Fitting a nanobody to a NifX family protein

The surface this nanobody covered was built around a helix with exposed hydrophobic side chains and several lysines, and it extended onto a nearby strand and a second helix. It belongs to a predicted Fe-Mo cluster-binding protein of the NifX family, from Eubacteriales. All structures and binding changes here were computed, and none was measured in a lab.

Target sequence: MDDGFKIAVASSDGVVINKHFGKSRVFRIYSVDEDERVHFEEVRHVTPVCEGGEHDEDRLDQNLQELSDCRYLLVARIGSEAYLRAEHYGIESYELPGLIDESIDRLIKFIKIQNLFTKKG

Starting nanobody: EVQLVESGGGLVQPGGSLRLSCTTSTSLSGLDLLGWYRQAPGKQRELVASIPGEVILKYADSMKGRFTISRDNARNTVFLEMNNLTTEDTAVYYCNAIKLISDDDLDVYWGQGTQVTVSS

Predicted structure:
Amino acid sequence: MDDGFKIAVASSDGVVINKHFGKSRVFRIYSVDEDERVHFEEVRHVTPVCEGGEHDEDRLDQNLQELSDCRYLLVARIGSEAYLRAEHYGIESYELPGLIDESIDRLIKFIKIQNLFTKKG
Amino acid sequence: EVQLVESGGGLVQPGGSLRLSCTTSTSLSGLDLLGWYRQAPGKQRELVASIPGEVILKYADSMKGRFTISRDNARNTVFLEMNNLTTEDTAVYYCNAIKLISDDDLDVYWGQGTQVTVSS
């Protein structure tokens, strides 16, 4: 890894990635350093985008701004609108439900593969 | 050496559906990234969808939920379900597999491609 980056994780219990982006009340922030070591940083609290079953565009932007220092967002599910809006904030979203540690490791491996593949291609 | 064989392409009318298949010569669990790319005439090859390992990792979502990637480990097969096709989806579709050899090296495998043509 040439520089460190942050990952926002939609988890209700700090063990598994189990939340739809729009229904999350908390995001858990992890950092990955230049040696690919993973550190838990903090929990950030938000008002869910889809509270009451309706989509609120102002709330979507507010929640993404809260996460704008993160390069990656790991969720159980994310809708197309939220996904595309996150890309405008520089956030790449991935649906990787399961154990947080395992999903972060899979993301890191995927990033490594993509970086190597881009250099060869 | 891993061999990839695509099938399922063809001619389809706008609004139609196709299911592409890619059969690999080795177990899917031994491959680190599986995916589909496409190349339309005069354009660069672009990612359609990918699955890292055994977990579905989706969404570079220019496809707006119309395309779904999946895998069948027992049959060593990766699928691309394509729905609500338009003429802009006309392209050669390539199966891709990647195996990470070391922190600095990987093997890349491509199929020969299967033509998808969307035309009225």

Residues are numbered sequentially along each chain, without an antibody numbering scheme. In the starting model, the binder's CDR1 loop lay against target K109, F110 and I113, while CDR2 reached Y83, Y94, L96, R106 and F110. CDR3 followed the target helix from K109 to K120, and the binder's framework residues Y37 and W110 helped enclose target F117. Each trial mutated the best design so far, called the parent sequence.

In trial 1, predicted binding after L57I+Y59H was about the same. In CDR2, L57 had rested against target Y94, L96 and F110, and isoleucine kept only Y94. The binder's Y59 had made a backbone hydrogen bond to target Y83, whereas histidine found no lasting partner. These contacts apparently contributed little in this pose. Neither mutation was kept.

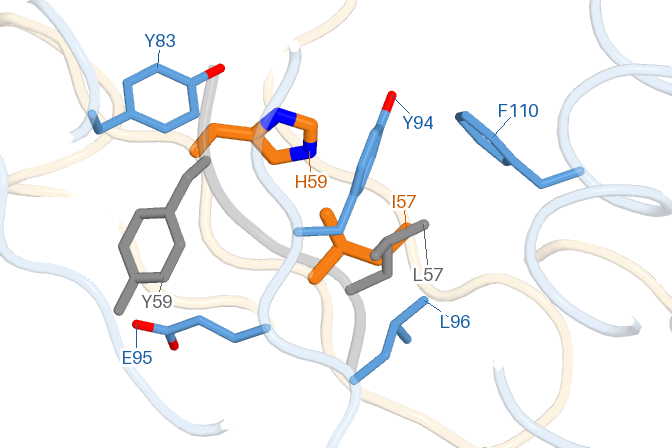
L57I+Y59H near target Y83, Y94, L96 and F110, with old side chains in gray, new ones in orange and target residues in blue. These views use one predicted model apiece and draw its polar contacts as dashes; the text goes by what most predictions agree on, which may be fewer bonds.

Trial 2 brought in L33V+L57K, and relative to the parent sequence, modelled binding was essentially unchanged. Valine at CDR1 position 33 still reached target F110 and I113. Lysine at 57 gave up leucine's hydrophobic contacts and only grazed target E95, while the binder's I56 settled against target L96, perhaps compensating. The starting sequence remained the parent.

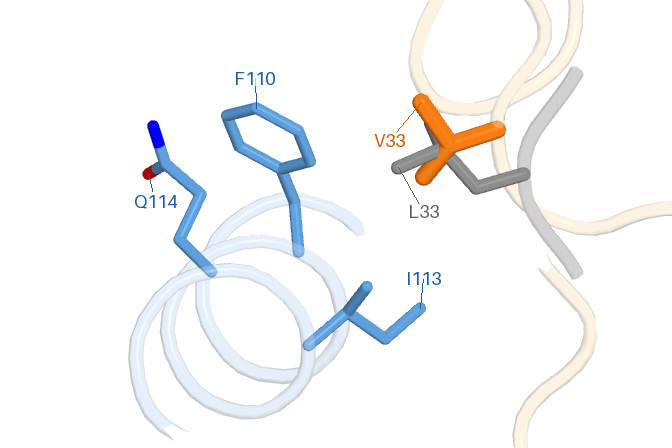
L33V beside target F110, I113 and Q114.

With L33I+L57G in trial 3, the parent sequence was roughly matched in predicted binding. Isoleucine at 33 held target F110 and I113 and added Q114. Glycine at 57, having no side chain, made no consistent contact. The pair was dropped, but three very different replacements had now suggested that the binder could do without L57.

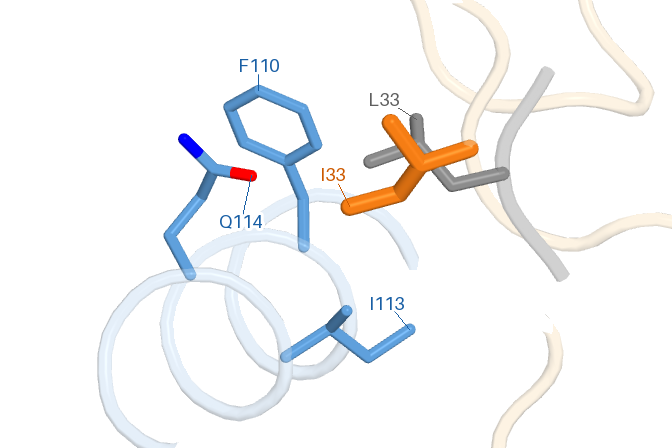
L33I beside target F110, I113 and Q114.

In trial 4, I56L improved predicted binding. This CDR2 isoleucine had brushed target E95 and L96, and leucine brushed Y83 instead as the pose shifted. Binder V55 met target E95, K58 formed a salt bridge with that same glutamate, and Y59 hydrogen bonded to the backbone of target I78. Binder V55 and L57 left target L96, and L57 also loosened from Y94. Since leucine itself touched so little, the benefit probably came from the rearrangement. I56L entered the parent sequence.

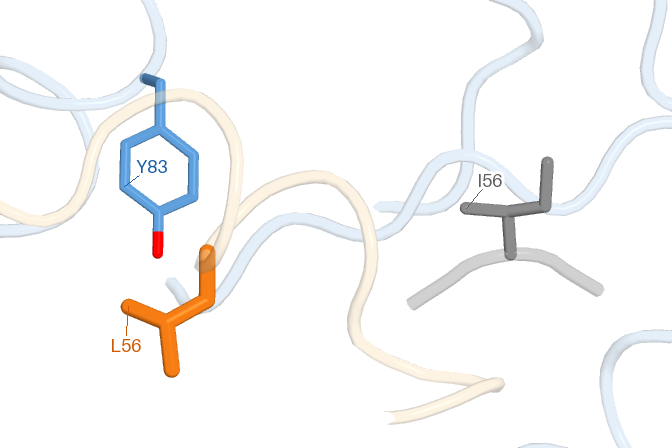
I56L near target Y83, with the old binder laid onto the new pose.

For G53R+I98T, trial 5, computed affinity fell below that of the parent sequence. Arginine in CDR2 lay against target Y94 and F110, where glycine had only skimmed Y94. In CDR3, threonine kept target I113 but lost isoleucine's contact with F117, and binder L100 came away from I113. A smaller, polar residue may suit that hydrophobic patch poorly, though the arginine could share the blame. Both were discarded.

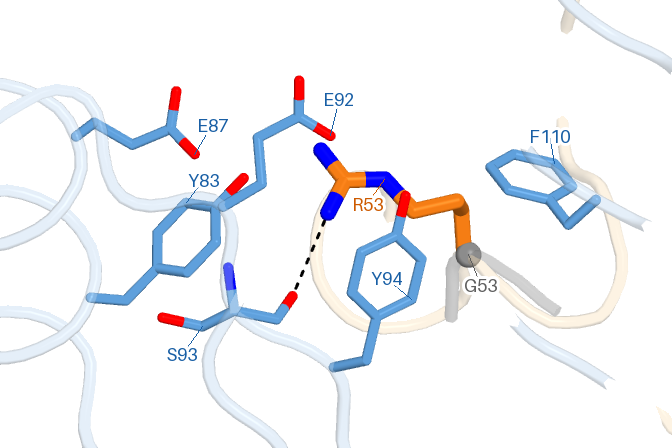
G53R among target Y83, E87, E92, Y94 and F110.

When the binder took on P52F in trial 6, its predicted engagement with the target was enhanced. Proline at this CDR2 position had touched only target F110, while phenylalanine spanned R106, K109, F110 and I113. Its broad ring plausibly covered both the hydrophobic residues and the carbon stems of the charged ones. The pose shifted again, trading the contacts gained in trial 4 with target E95 and I78 for a seat for binder L56 against Y94, L96 and L107. P52F was carried forward.

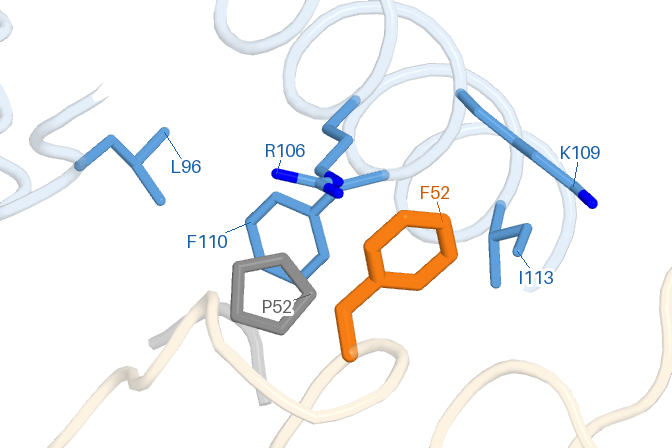
P52F with target L96, R106, K109, F110 and I113.

Modelled binding after D104Y, trial 7, stayed about level. Aspartate and tyrosine at this CDR3 position both made only glancing contact with target L116. Swapping a charge for a ring seemed to matter little at the edge of the interface, and D104 stayed.

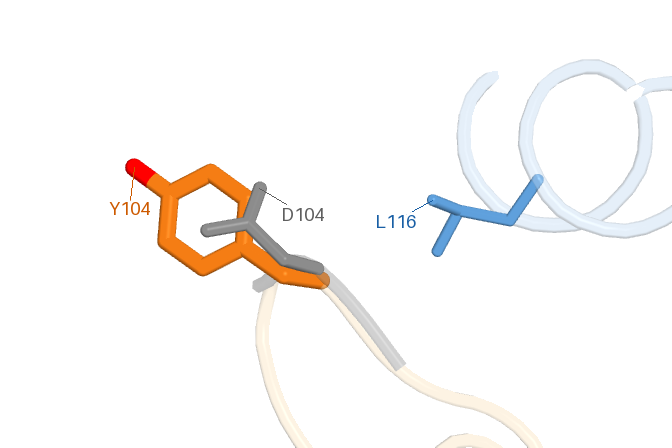
D104Y near target L116.

Trial 8 was L33M, and against the parent sequence, predicted binding deteriorated. Methionine touched target F110 and I113 just as leucine had, so the local contacts did not explain the result. Farther away, binder K58 lost target F110 and binder D61 lost L84, hinting that the longer, more flexible side chain disturbed the wider fit. Leucine was retained.

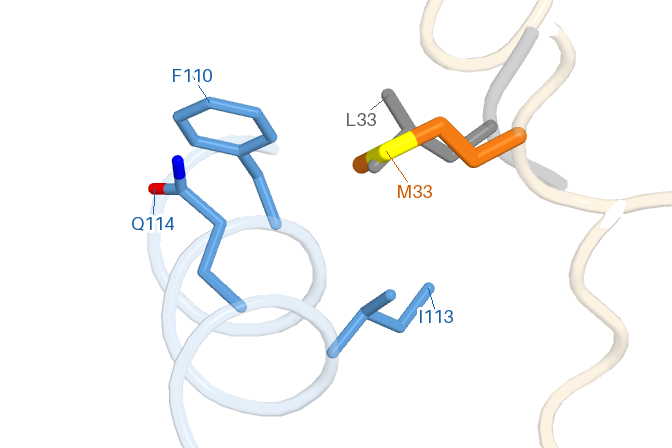
L33M beside target F110, I113 and Q114.

With L57V+L106Y in trial 9, the parent sequence was predicted to remain the better binder. Position 57 stayed at the fringe of target Y94. In CDR3, L106 had contacted target I113, L116 and F117, with a backbone hydrogen bond to K120. Tyrosine left I113, leaned on L116, F117 and K120, and hydrogen bonded to the backbone of F117. Binder L56 gained target R106, but D32 lost target I113 and D103 lost its salt bridge to K112. The bulky ring may have displaced the loop, although it was not tested alone. The pair was set aside.

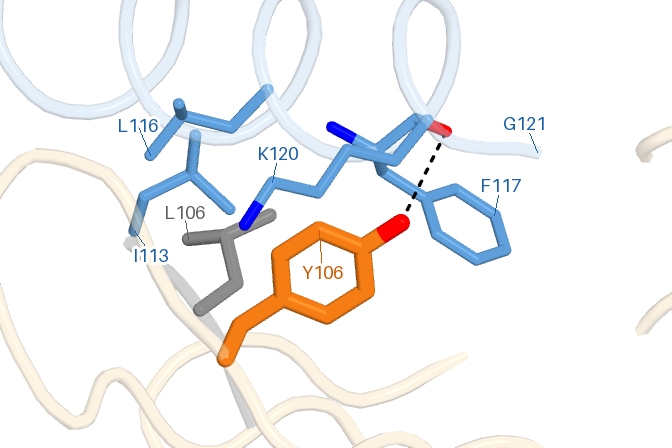
L106Y with target I113, L116, F117 and K120.

In trial 10, V55I had little effect on computed binding. Valine in CDR2 had touched target L96 and R106, and isoleucine kept only L96. Binder L56 also lost target L107, and D61 lost target L84. These losses carried no evident cost, and the parent sequence stood.

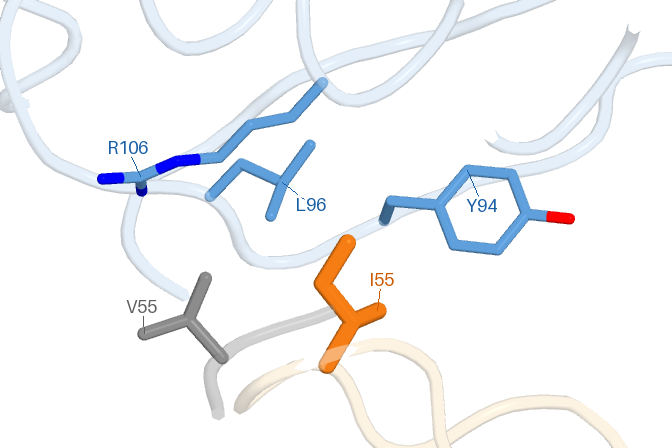
V55I near target Y94, L96 and R106.

For L106V, trial 11, predicted affinity rose above that of the parent sequence. Valine kept target L116 and the backbone hydrogen bond to K120, while giving up I113 and F117. Binder L56 gained target R106, and L100 lost target K109. The contacts alone did not account for the gain, but a compact side chain might let CDR3 sit more comfortably, which would also fit the result with tyrosine. L106V was kept.

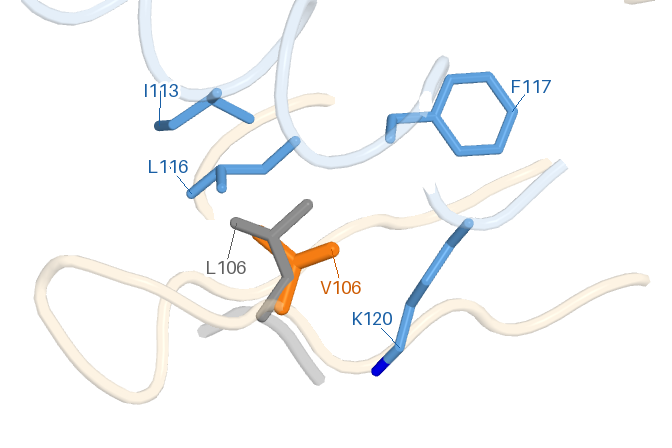
L106V with target I113, L116, F117 and K120.

Once the binder took on V55I+L57K in trial 12, its modelled hold on the target strengthened. V55 had by now been touching only target R106, and isoleucine reached both L96 and R106. Lysine at 57, like leucine, hardly met target Y94. The binder's framework residue K64 gained contact with target I78 and a hydrogen bond to its backbone, while binder I98 lost I113. Each mutation had appeared in an earlier neutral trial, so the benefit may have depended on their pairing or on the changed parent. Both were carried forward.

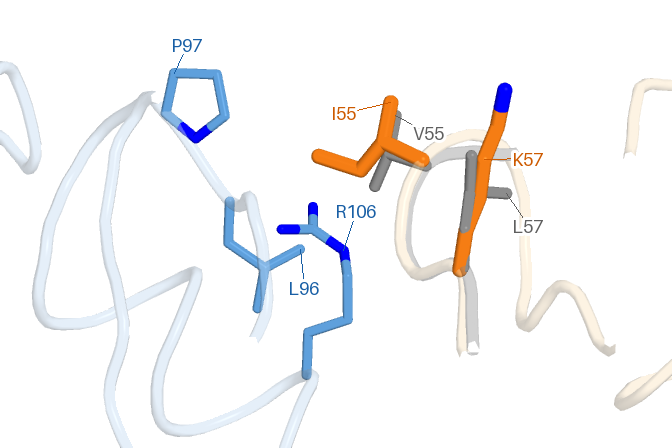
V55I+L57K near target L96, P97 and R106.

Predicted binding after I98M, trial 13, was weaker. Methionine touched target I113 as well as isoleucine's partner F117. Binder D32 gained a salt bridge to target K109, and L100 met K109 and K112. Across the interface, however, binder I55 lost target R106 and K64 let go of I78. A closer fit on the helix may have come at the expense of the other side. I98 stayed.

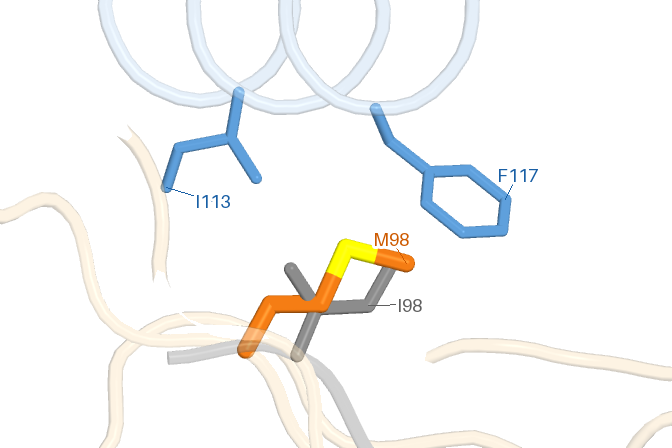
I98M beside target I113 and F117.

Trial 14 introduced L33V+L100K, and relative to the parent sequence, computed binding improved. Valine kept target F110 but lost I113. In CDR3, lysine maintained leucine's contact with target I113, presumably through its carbon chain, yet placed a positive charge near target K112. Neither change looked helpful locally. Elsewhere, binder I98 regained I113, and D61 met target Y83 and moved away from the like charge of E87, although binder K64 no longer nestled against I78. Those adjustments may explain the gain, which cannot be assigned to either mutation alone. Both joined the parent sequence.

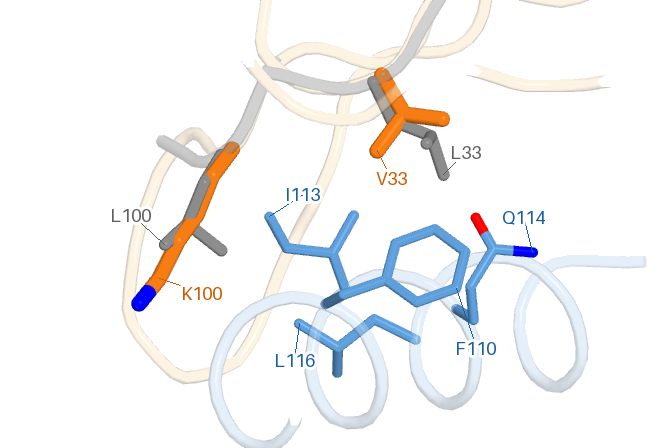
L33V+L100K with target F110, I113, Q114 and L116.

With V108W in trial 15, the parent sequence was predicted to be the better binder by far. This CDR3 valine had sat against target F117, as did binder Y37, I98 and W110. With tryptophan, the nanobody could not be placed reliably on the target, so there were no new contacts to interpret. The likeliest reading is that the large ring did not fit an already crowded site. It was rejected.

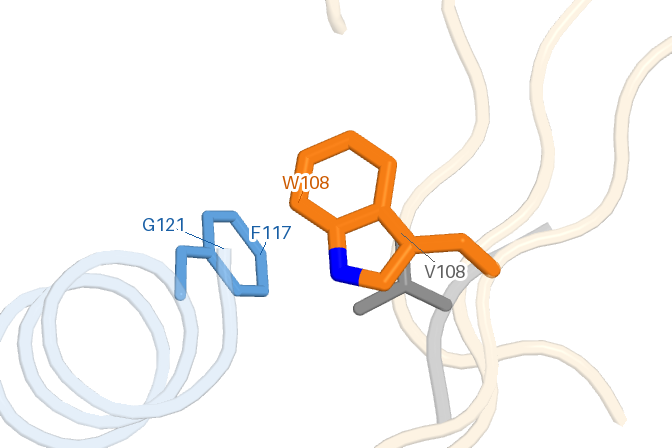
V108W near target F117 and G121.

In trial 16, I101V+D104Y made no appreciable difference to predicted binding. Neither isoleucine nor valine at CDR3 position 101 held a target contact, and tyrosine at 104 again just grazed target L116, as aspartate had. Neither mutation was adopted.

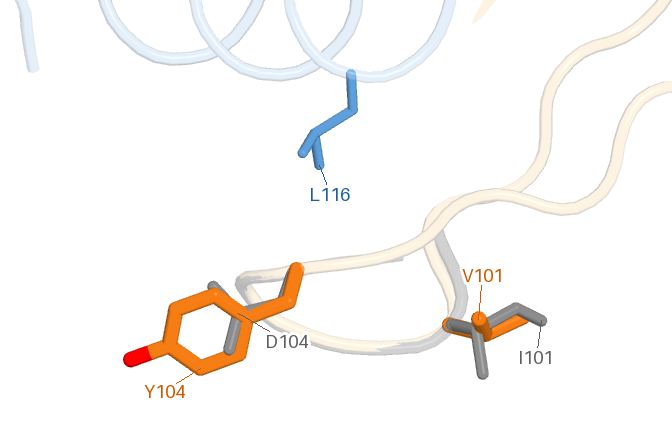
I101V+D104Y with target L116.

The best design overall came from trial 14. It carried L33V+P52F+V55I+I56L+L57K+L100K+L106V, had a confidently modelled interface, and was predicted to bind far better than the starting nanobody.

Final sequence: EVQLVESGGGLVQPGGSLRLSCTTSTSLSGLDVLGWYRQAPGKQRELVASIFGEILKKYADSMKGRFTISRDNARNTVFLEMNNLTTEDTAVYYCNAIKKISDDDVDVYWGQGTQVTVSS

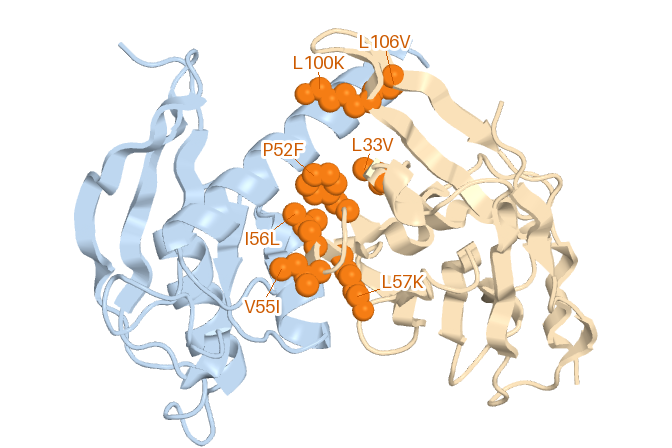
The final complex, with the target in pale blue, the binder in pale orange and side chains that differ from the start as orange spheres.

The predictions favor a binder that covers target F110, I113 and F117 with hydrophobic side chains of well-matched size. In CDR2, that means an aromatic ring at 52, leucine at 56 against target Y94, L96 and L107, and a branched aliphatic residue at 55. Around target F117, they favor binder I98 and a small V108 alongside the framework rings of Y37 and W110, with a compact valine at 106 on target L116. Polar contacts border this core, including salt bridges from binder K58, K64 and D105 to target E92, E95 and K120, respectively.

Binder positions 57, 101 and 104 appear tolerant of change. The predictions argue most strongly against tryptophan at 108, and also against methionine in place of the branched residues at 33 and 98. Tyrosine at 106, threonine at 98 and arginine at 53 are suspect, though each was seen only in a pair. On this surface, an added local contact is worth pursuing only if the rest of the modelled interface still fits.